The target, a protein adenylyltransferase: MKKQQIKTGWPKGNIVITKEEILKTLAKDKPELQKQFKVSKIALFGSYARGDQQAGSDVDILVEVDPSIGLDFVTLAERIERLLGVSVDLVSSRAVKPRAMKFIQPELIYV

The starting design, a 66-residue minibinder: MEYEEFKEIVREYFNEVMRADKEGIFSTKTIRALKILEENREIMKEVLSKEEYEEFLEIFEEIFFQ

Backbone model:
């Protein structure tokens, strides 16, 4: 049983978010992201999907979005960063070359 | 910020762009790096070789003019 010894003041954003927390949070907000940004699919990949992330690692997220999103793609990334409280590296599935897709496809975790 | 430190930051952004190109995965991190590099062309020309600068231009056009 832990009793939290409170020395508050740990800055938000220095805590490594877990894979499970990322997936739960994305799944919960997915309907709103789909509505606002025309996102059809959202997946986690990279170090957080593999479980070998380090403190400060970006969260790698792949999305399928309508090409009409344009510059709102950056806005979408910023929204997800605020949602998760950590740095996000957002990738459109259209921006993954075939040689790279072979390596990330096995680790994709869709929400 | 020291000018030499700023030159190191420009080099880091260029290296990030080259890593993304080699891996074949272009992300918001890549887009941000490209925009920062474009906004700092004079420093980039000082830090990069001519060959490296031409490579930047090719990647920039590929991403923003497809």
């Amino acid at each position: 049983m832990k009793k939290q010894q409170i020395k508050t003041g740990w800055p938000k954003g220095n805590i490594v978010i877990t894979k499970e927390e990322i997936l739960k949070t994305l799944a919960k907000d997915k309907p709103e992201l789909q509505k606002q940004f025309k996102v059809s699919k959202i997946a986690l990949f990279g170090s957080y999907a593999r479980g070998d992330q380090q403190a400060g690692s970006d969260v790698d997220i792949l999305v399928e979005v309508d090409p009409s999103i344009g510059l709102d793609f950056v806005t979408l990334a910023e929204r997800i960063e605020r949602l998760l409280g950590v740095s996000v590296d957002l990738v459109s599935s259209r921006a993954v070359k075939p040689r790279a897709m072979k390596f990330i496809q096995p680790e994709l975790i869709y929400v | 910020m020291e000018y030499e430190e700023f030159k190191e930051i420009v080099r880091e952004y260029f290296n990030e762009v080259m890593r993304a190109d080699k891996e074949g995965i272009f992300s918001t991190k890549t887009i941000r790096a490209l925009k920062i590099l474009e906004e700092n062309r004079e420093i980039m020309k000082e830090v990069l070789s001519k060959e490296e600068y031409e490579e930047f231009l090719e990647i920039f056009e590929e991403i923003f003019f497809q």

Let us begin at the site. The binder met the target mainly through the loop between its first two helices and the residues on either side. At the end of helix 1, the backbones of Asp21 and Lys22 hydrogen-bonded to the target's Arg99. The loop, Gly24 to Ser27, ran past the target's Lys97, Ala95, Val91 and Asp89. At the start of helix 2, Thr28 lay against the target's Phe73, Ala77 and Leu90 and hydrogen-bonded to the Leu90 backbone, while Lys29 paired with the target's Asp58. From helix 4, Glu62 formed a salt bridge with the target's Lys97.

Nothing here was measured at the bench: the structures and the effects on binding were all computed. Every mutation was in the binder, and each mutant was built on the best design so far, which at first was the starting design.

Once I25T was made, the binder was predicted to grip the target far more loosely than the starting design did. Ile25, in the loop, had rested on the target's Val91 and Ala100, and with threonine there the model found no reliable way to dock the binder. Threonine keeps the branched shape but is smaller and carries a hydroxyl, so it probably made a poor partner for that nonpolar patch.

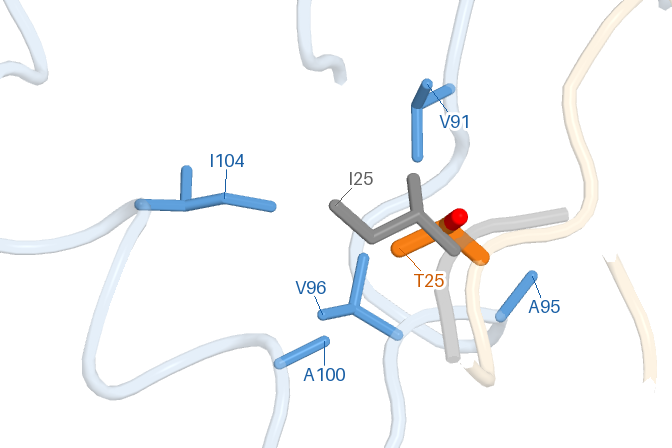
I25T beside the target's Val91, Val96 and Ala100, with the old side chain in gray, the new one in orange and target residues in blue. Each close-up shows one of several predicted models, with close polar atoms joined by dashes; the text counts only contacts that most of the models share.

Against the best design so far, the double mutant K29E and R32E lost heavily on predicted affinity. Both positions are in helix 2. Lys29 had engaged the target's Asp58 and Asp89, and Arg32 had brushed a surface that includes the target's Glu78 and Glu81. The mutant had no dependable bound structure. Two new negative charges facing an acidic surface suggest repulsion, though this pair could not tell us how much each contributed.

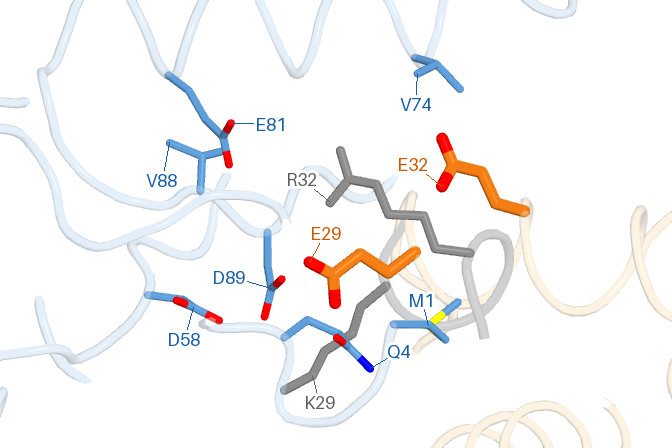
K29E and R32E, with the target's Asp58, Glu81 and Asp89.

Relative to the best design so far, F26L seemed in the model to disfavor complex formation. Phe26, in the loop, had made a backbone hydrogen bond with the target's Ala95 and leaned on its Lys97. With leucine, the binder's placement became uncertain. Leucine can offer the same backbone bond, so the likelier loss was the flat ring, which suits the long carbon stem of a lysine.

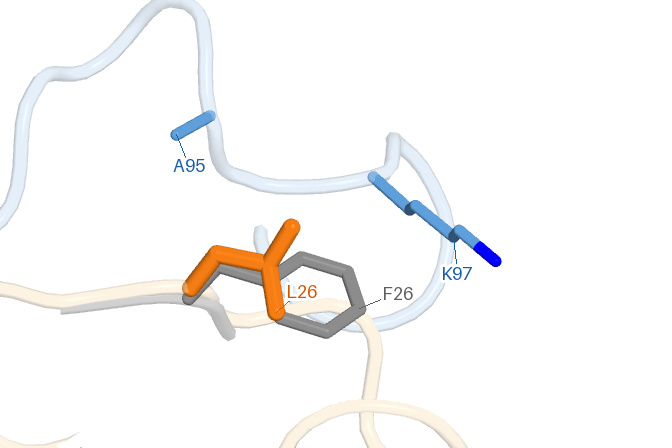
F26L, with the target's Ala95 and Lys97.

By the model's reckoning, the G24W mutant was a much weaker binder than the best design so far. Gly24 opens the loop, and its backbone had hydrogen-bonded to that of the target's Lys97. No convincing complex emerged with tryptophan. Glycine can approach closely and take backbone angles that other residues resist, and the largest side chain may have spoiled either advantage.

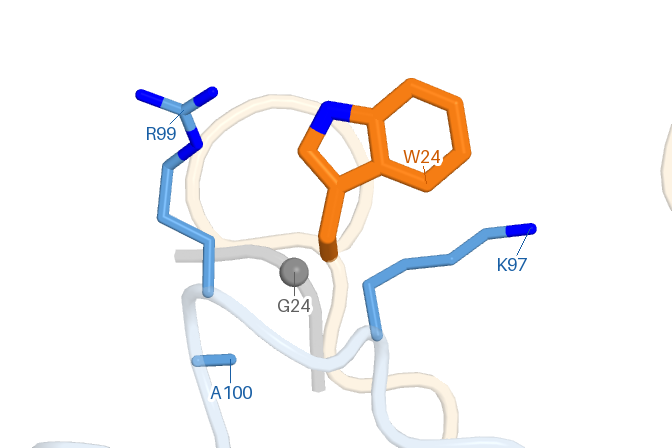
G24W, with the target's Lys97, Arg99 and Ala100.

For I25A, the computed verdict on binding was that it had worsened greatly. Alanine left only a methyl group where isoleucine had reached the target's Val91 and Ala100, and again the binder could not be placed with confidence. Alanine brings no polar group, so taken together with threonine it suggested that this position needs nonpolar bulk to fill the space.

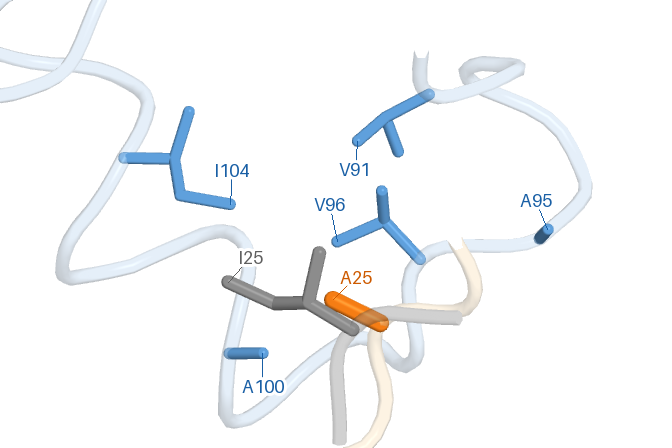
I25A, with the target's Val91, Val96 and Ala100.

Once K29E was made on its own, the binder was expected to hold the target far more loosely than the best design so far. Lysine had supplied a salt bridge to the target's Asp58, along with packing and a backbone hydrogen bond to its Asp89. Glutamate gave no trustworthy complex, presumably because it set an acid beside two others. This one reversal was thus enough for a large loss, and the effect of R32E remained unknown.

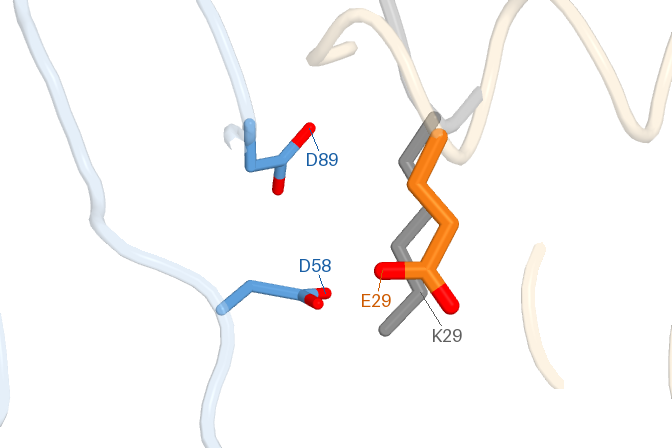
K29E laid onto the earlier design's pose, with the target's Asp58 and Asp89.

Against the best design so far, the D21N mutant roughly tied on predicted affinity. This residue, near the end of helix 1, hydrogen-bonded to the target's Arg99 both before and after. The bond came from the binder's backbone, which may be why removing the side chain's charge mattered so little. We stayed with the starting design.

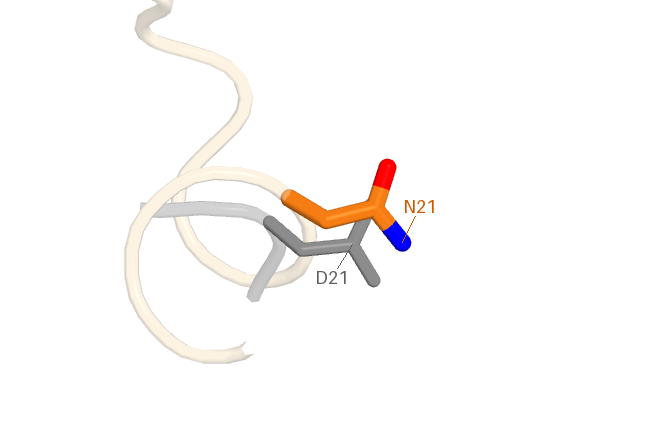
D21N, with no target residue near enough to be drawn.

Relative to the best design so far, K35L appeared to favor complex formation in the prediction. Lys35, further along helix 2, had only grazed the target's Leu71, and the leucine made no lasting contact with the target. So the contacts did not explain the gain. Leucine sits well in helices and might have steadied this one, but that is a guess. K35L was carried forward.

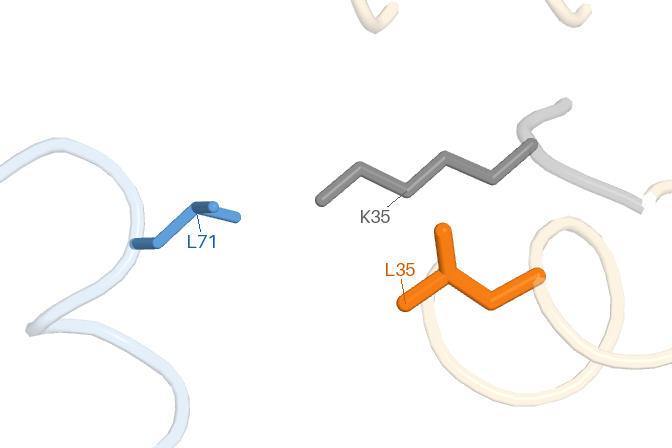
K35L, with the target's Leu71.

By the model's reckoning, the mutant combining K7L and F26Y was a stronger binder than the best design so far. Position 7, in helix 1, stayed clear of the target with either residue. In the K35L design, Phe26 had shown only its backbone bond to the target's Ala95; Tyr26 kept that bond and also lay against the target's Lys97. That fits the idea that an aromatic ring suits this spot, but the two mutations were never separated, so neither can take the credit. Both were kept alongside K35L.

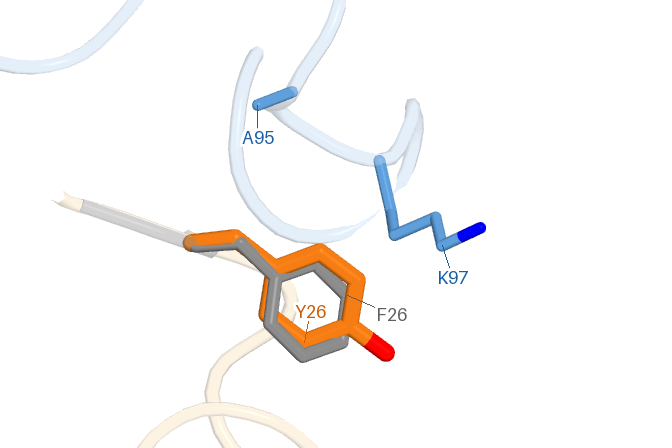
F26Y, with the target's Ala95 and Lys97.

With E23K, the verdict from the calculation was that binding had worsened. Glu23, at the end of helix 1, had lightly touched the target's Arg99 and Ala100, and lysine touched only Ala100. A positive charge may be less welcome near the target's Arg99 and Lys97, although such faint contacts are thin evidence. Notice that the binder's Lys29 regained its salt bridge to the target's Asp58, absent from the best design at this stage, and the mutant still fell behind.

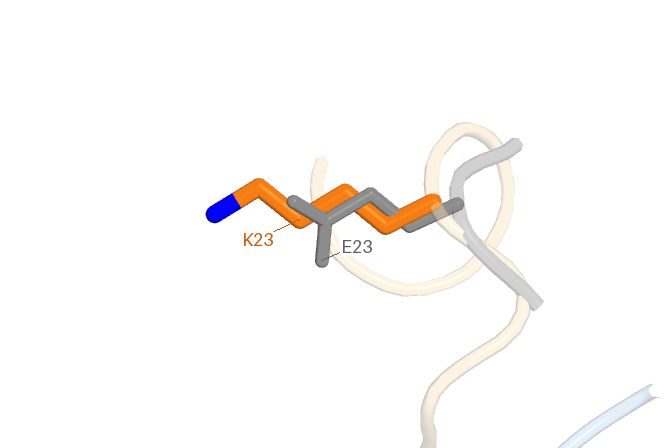
E23K, with no target residue close enough to appear.

Once K22P and E23P were made together, the binder's modelled grip was far looser than that of the best design so far. The Lys22 backbone had hydrogen-bonded to the target's Arg99, with Glu23 skimming the same area, and the mutant had no credible docked arrangement. Proline lacks a backbone NH and restricts the chain, so two in a row probably distorted the end of helix 1 and the entry to the loop.

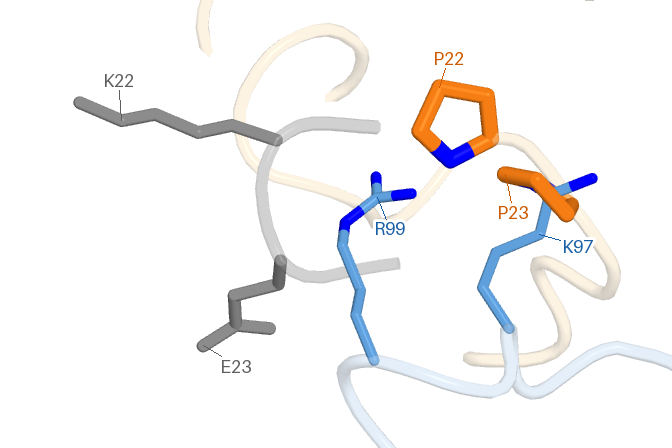
K22P and E23P laid onto the earlier design's pose, with the target's Lys97 and Arg99.

Against the best design so far, the mutant carrying D21N and R32N lost on computed affinity. Asn21 kept the backbone bond to the target's Arg99. Arg32 had been in light contact with the target's Ala77, Glu78, Glu81 and Val88, whereas Asn32 made no persistent contact. The binder's Lys29 picked up its salt bridge to Asp58 and packing against Asp89, without rescuing the result. Since D21N alone had been neutral in the starting design, suspicion fell on R32N, which removed a long, positive side chain from beside two glutamates.

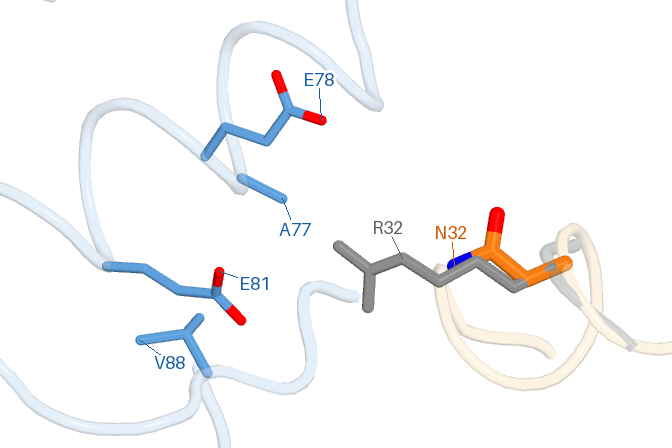
R32N, with the target's Ala77, Glu78, Glu81 and Val88.

Relative to the best design so far, K29N seemed to disfavor the modelled complex. In that design, Lys29 showed only its backbone bond to the target's Asp89. Asparagine kept it, added hydrogen bonds to the target's Asp58 and Asp89, and packed against Asp89. More contacts, then, did not mean better predicted binding. Taking this with K29E, we might infer that the positive charge itself matters near these aspartates, even when no salt bridge is evident.

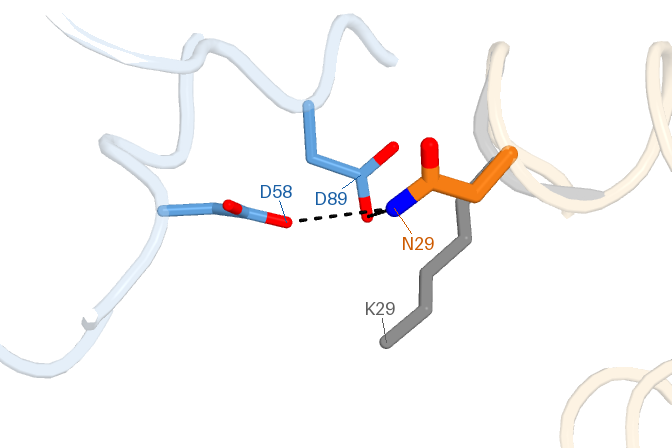
K29N, with the target's Asp58 and Asp89.

By the model's reckoning, the S27N mutant bound far more weakly than the best design so far. Ser27, at the end of the loop, had hydrogen-bonded to the target's Asp89. Asparagine can form hydrogen bonds too, yet it left the binder without a well-defined position on the target. Its larger side chain may not have fitted against the target's strand.

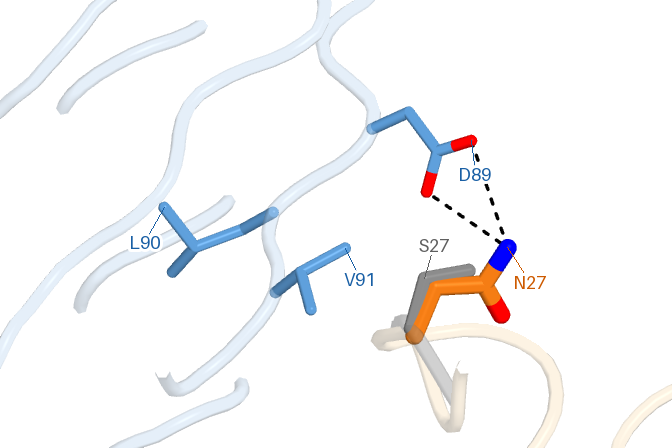
S27N, with the target's Asp89, Leu90 and Val91.

For S27G, the predicted verdict was improved binding. Glycine gave up the serine's hydrogen bond and only brushed the target's Asp89, Leu90 and Val91, but its neighbors in the binder gained. Tyr26 now packed against the target's Ala95, Thr28 made a backbone hydrogen bond to Asp89, and Lys29 recovered its salt bridge with Asp58. Serine and asparagine may both have been too big to let the loop settle fully against the strand. S27G joined K7L, F26Y and K35L in the best design so far.

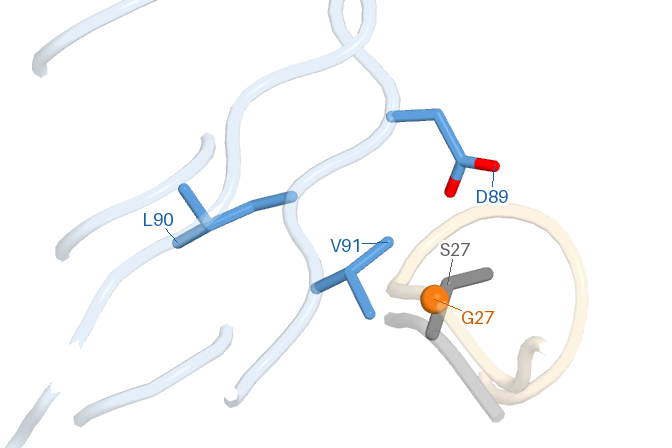
S27G, with the target's Asp89, Leu90 and Val91.

Once K22I and K29E were introduced, the binder was predicted to grip much more loosely than the best design so far. This time there was a complex to inspect. Ile22 preserved the backbone bond to the target's Arg99, but Glu29 lost the lysine's contacts and sat close to the like charge of the target's Asp58. The binder's Arg32 also lost a salt bridge it had by now formed with the target's Glu81, while Thr28 gained a hydrogen bond to Asp89. Given its earlier result alone, K29E was the likely cause, though K22I was never isolated.

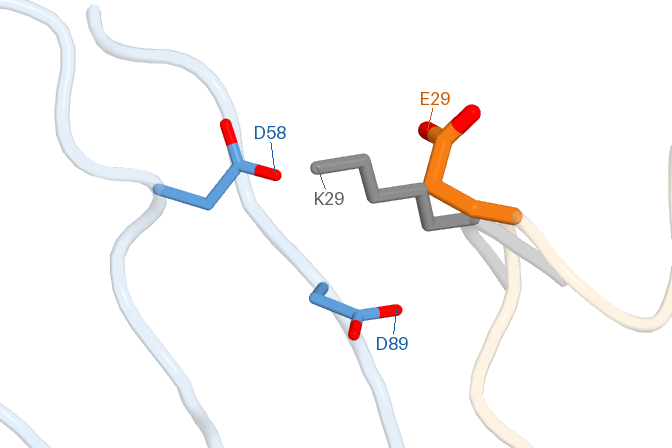
K29E, with the target's Asp58 and Asp89.

Against the best design so far, the V10I mutant came out about level on modelled affinity. Neither valine nor isoleucine at this helix 1 position kept any contact with the target, and the binder apparently tolerated the extra carbon. The mutation was not adopted.

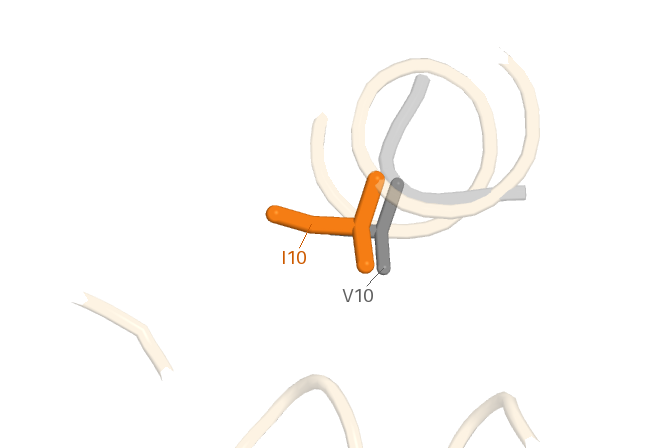
V10I, with no target residue near enough to show.

Relative to the best design so far, E23K together with E61R seemed to leave predicted complex formation essentially unaffected. Lys23 touched the target's Arg99 and Ala100 as lightly as glutamate had, and position 61, in helix 4, stayed off the target throughout. E23K alone had been unfavorable before S27G was in place, so either E61R offset it or the altered loop tolerated it better. The contacts could not say which, and neither mutation was kept.

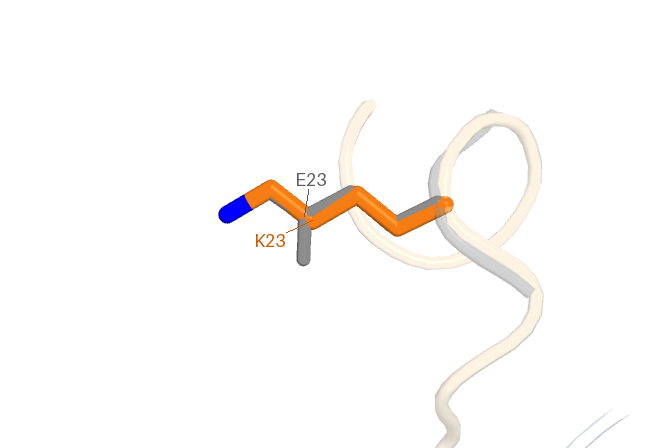
E23K, with no target residue within drawing range.

By the model's reckoning, the I43L mutant was about as good a binder as the best design so far. This helix 3 position had no stable contact with the target before or after, so exchanging two nonpolar residues of equal size plausibly changed little. It was not carried forward.

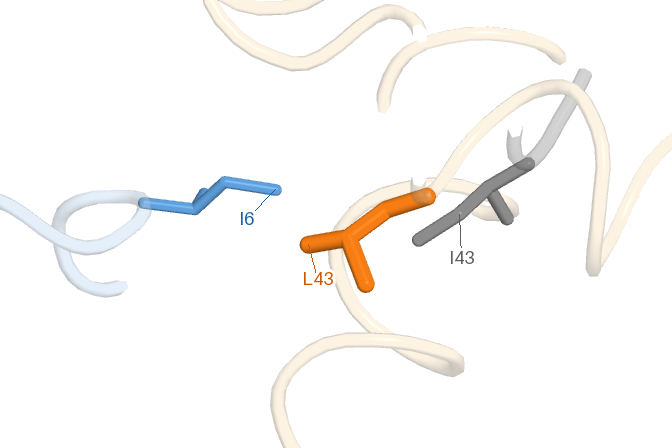
I43L, with the target's Ile6.

The best design overall therefore carried K7L, F26Y, S27G and K35L. It was predicted to bind far better than the starting design, with a confidently modelled interface.

Here is its sequence: MEYEEFLEIVREYFNEVMRADKEGIYGTKTIRALLILEENREIMKEVLSKEEYEEFLEIFEEIFFQ

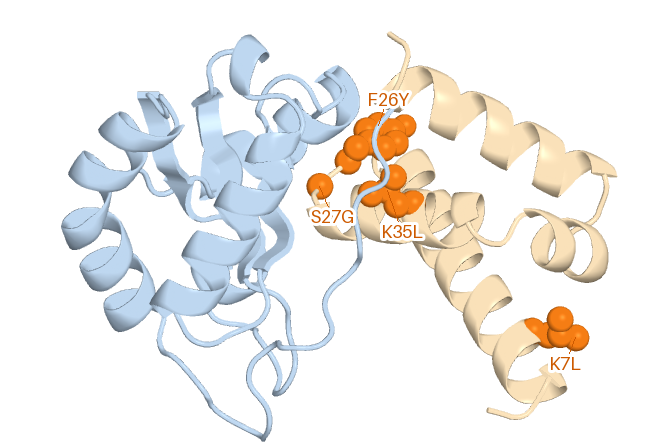
The whole final complex, with the target in pale blue, the binder in pale orange and the side chains that differ from the start as orange spheres.

So what does this target want from a binder? The predictions favored a close-fitting loop from positions 24 to 27: glycine at each end, a bulky nonpolar residue at 25 and an aromatic ring at 26. In the final design, Ile25 packed against the target's Phe45, Val91, Val96 and Ala100, and Tyr26 against its Ala95 and Lys97. On the binder's helix 2, they favored positive charge, with Lys29 facing the target's Asp58 and Asp89 and, less certainly, Arg32 facing its Glu81.

The backbones at 21 and 22 held the target's Arg99 through more than one choice of side chain. The binder's Thr28 against Phe73, Ala77 and Leu90, Ile31 against Phe73, and Glu62 paired with Lys97 completed the interface, though none of the three was varied. Leucine at 35 was favored for reasons the contacts did not reveal.

The predictions argued against bulk at 24 or 27, a small or polar residue at 25, leucine in place of the ring at 26, a pair of prolines just before the loop, and any loss of the positive charge at 29, above all its replacement with an acid.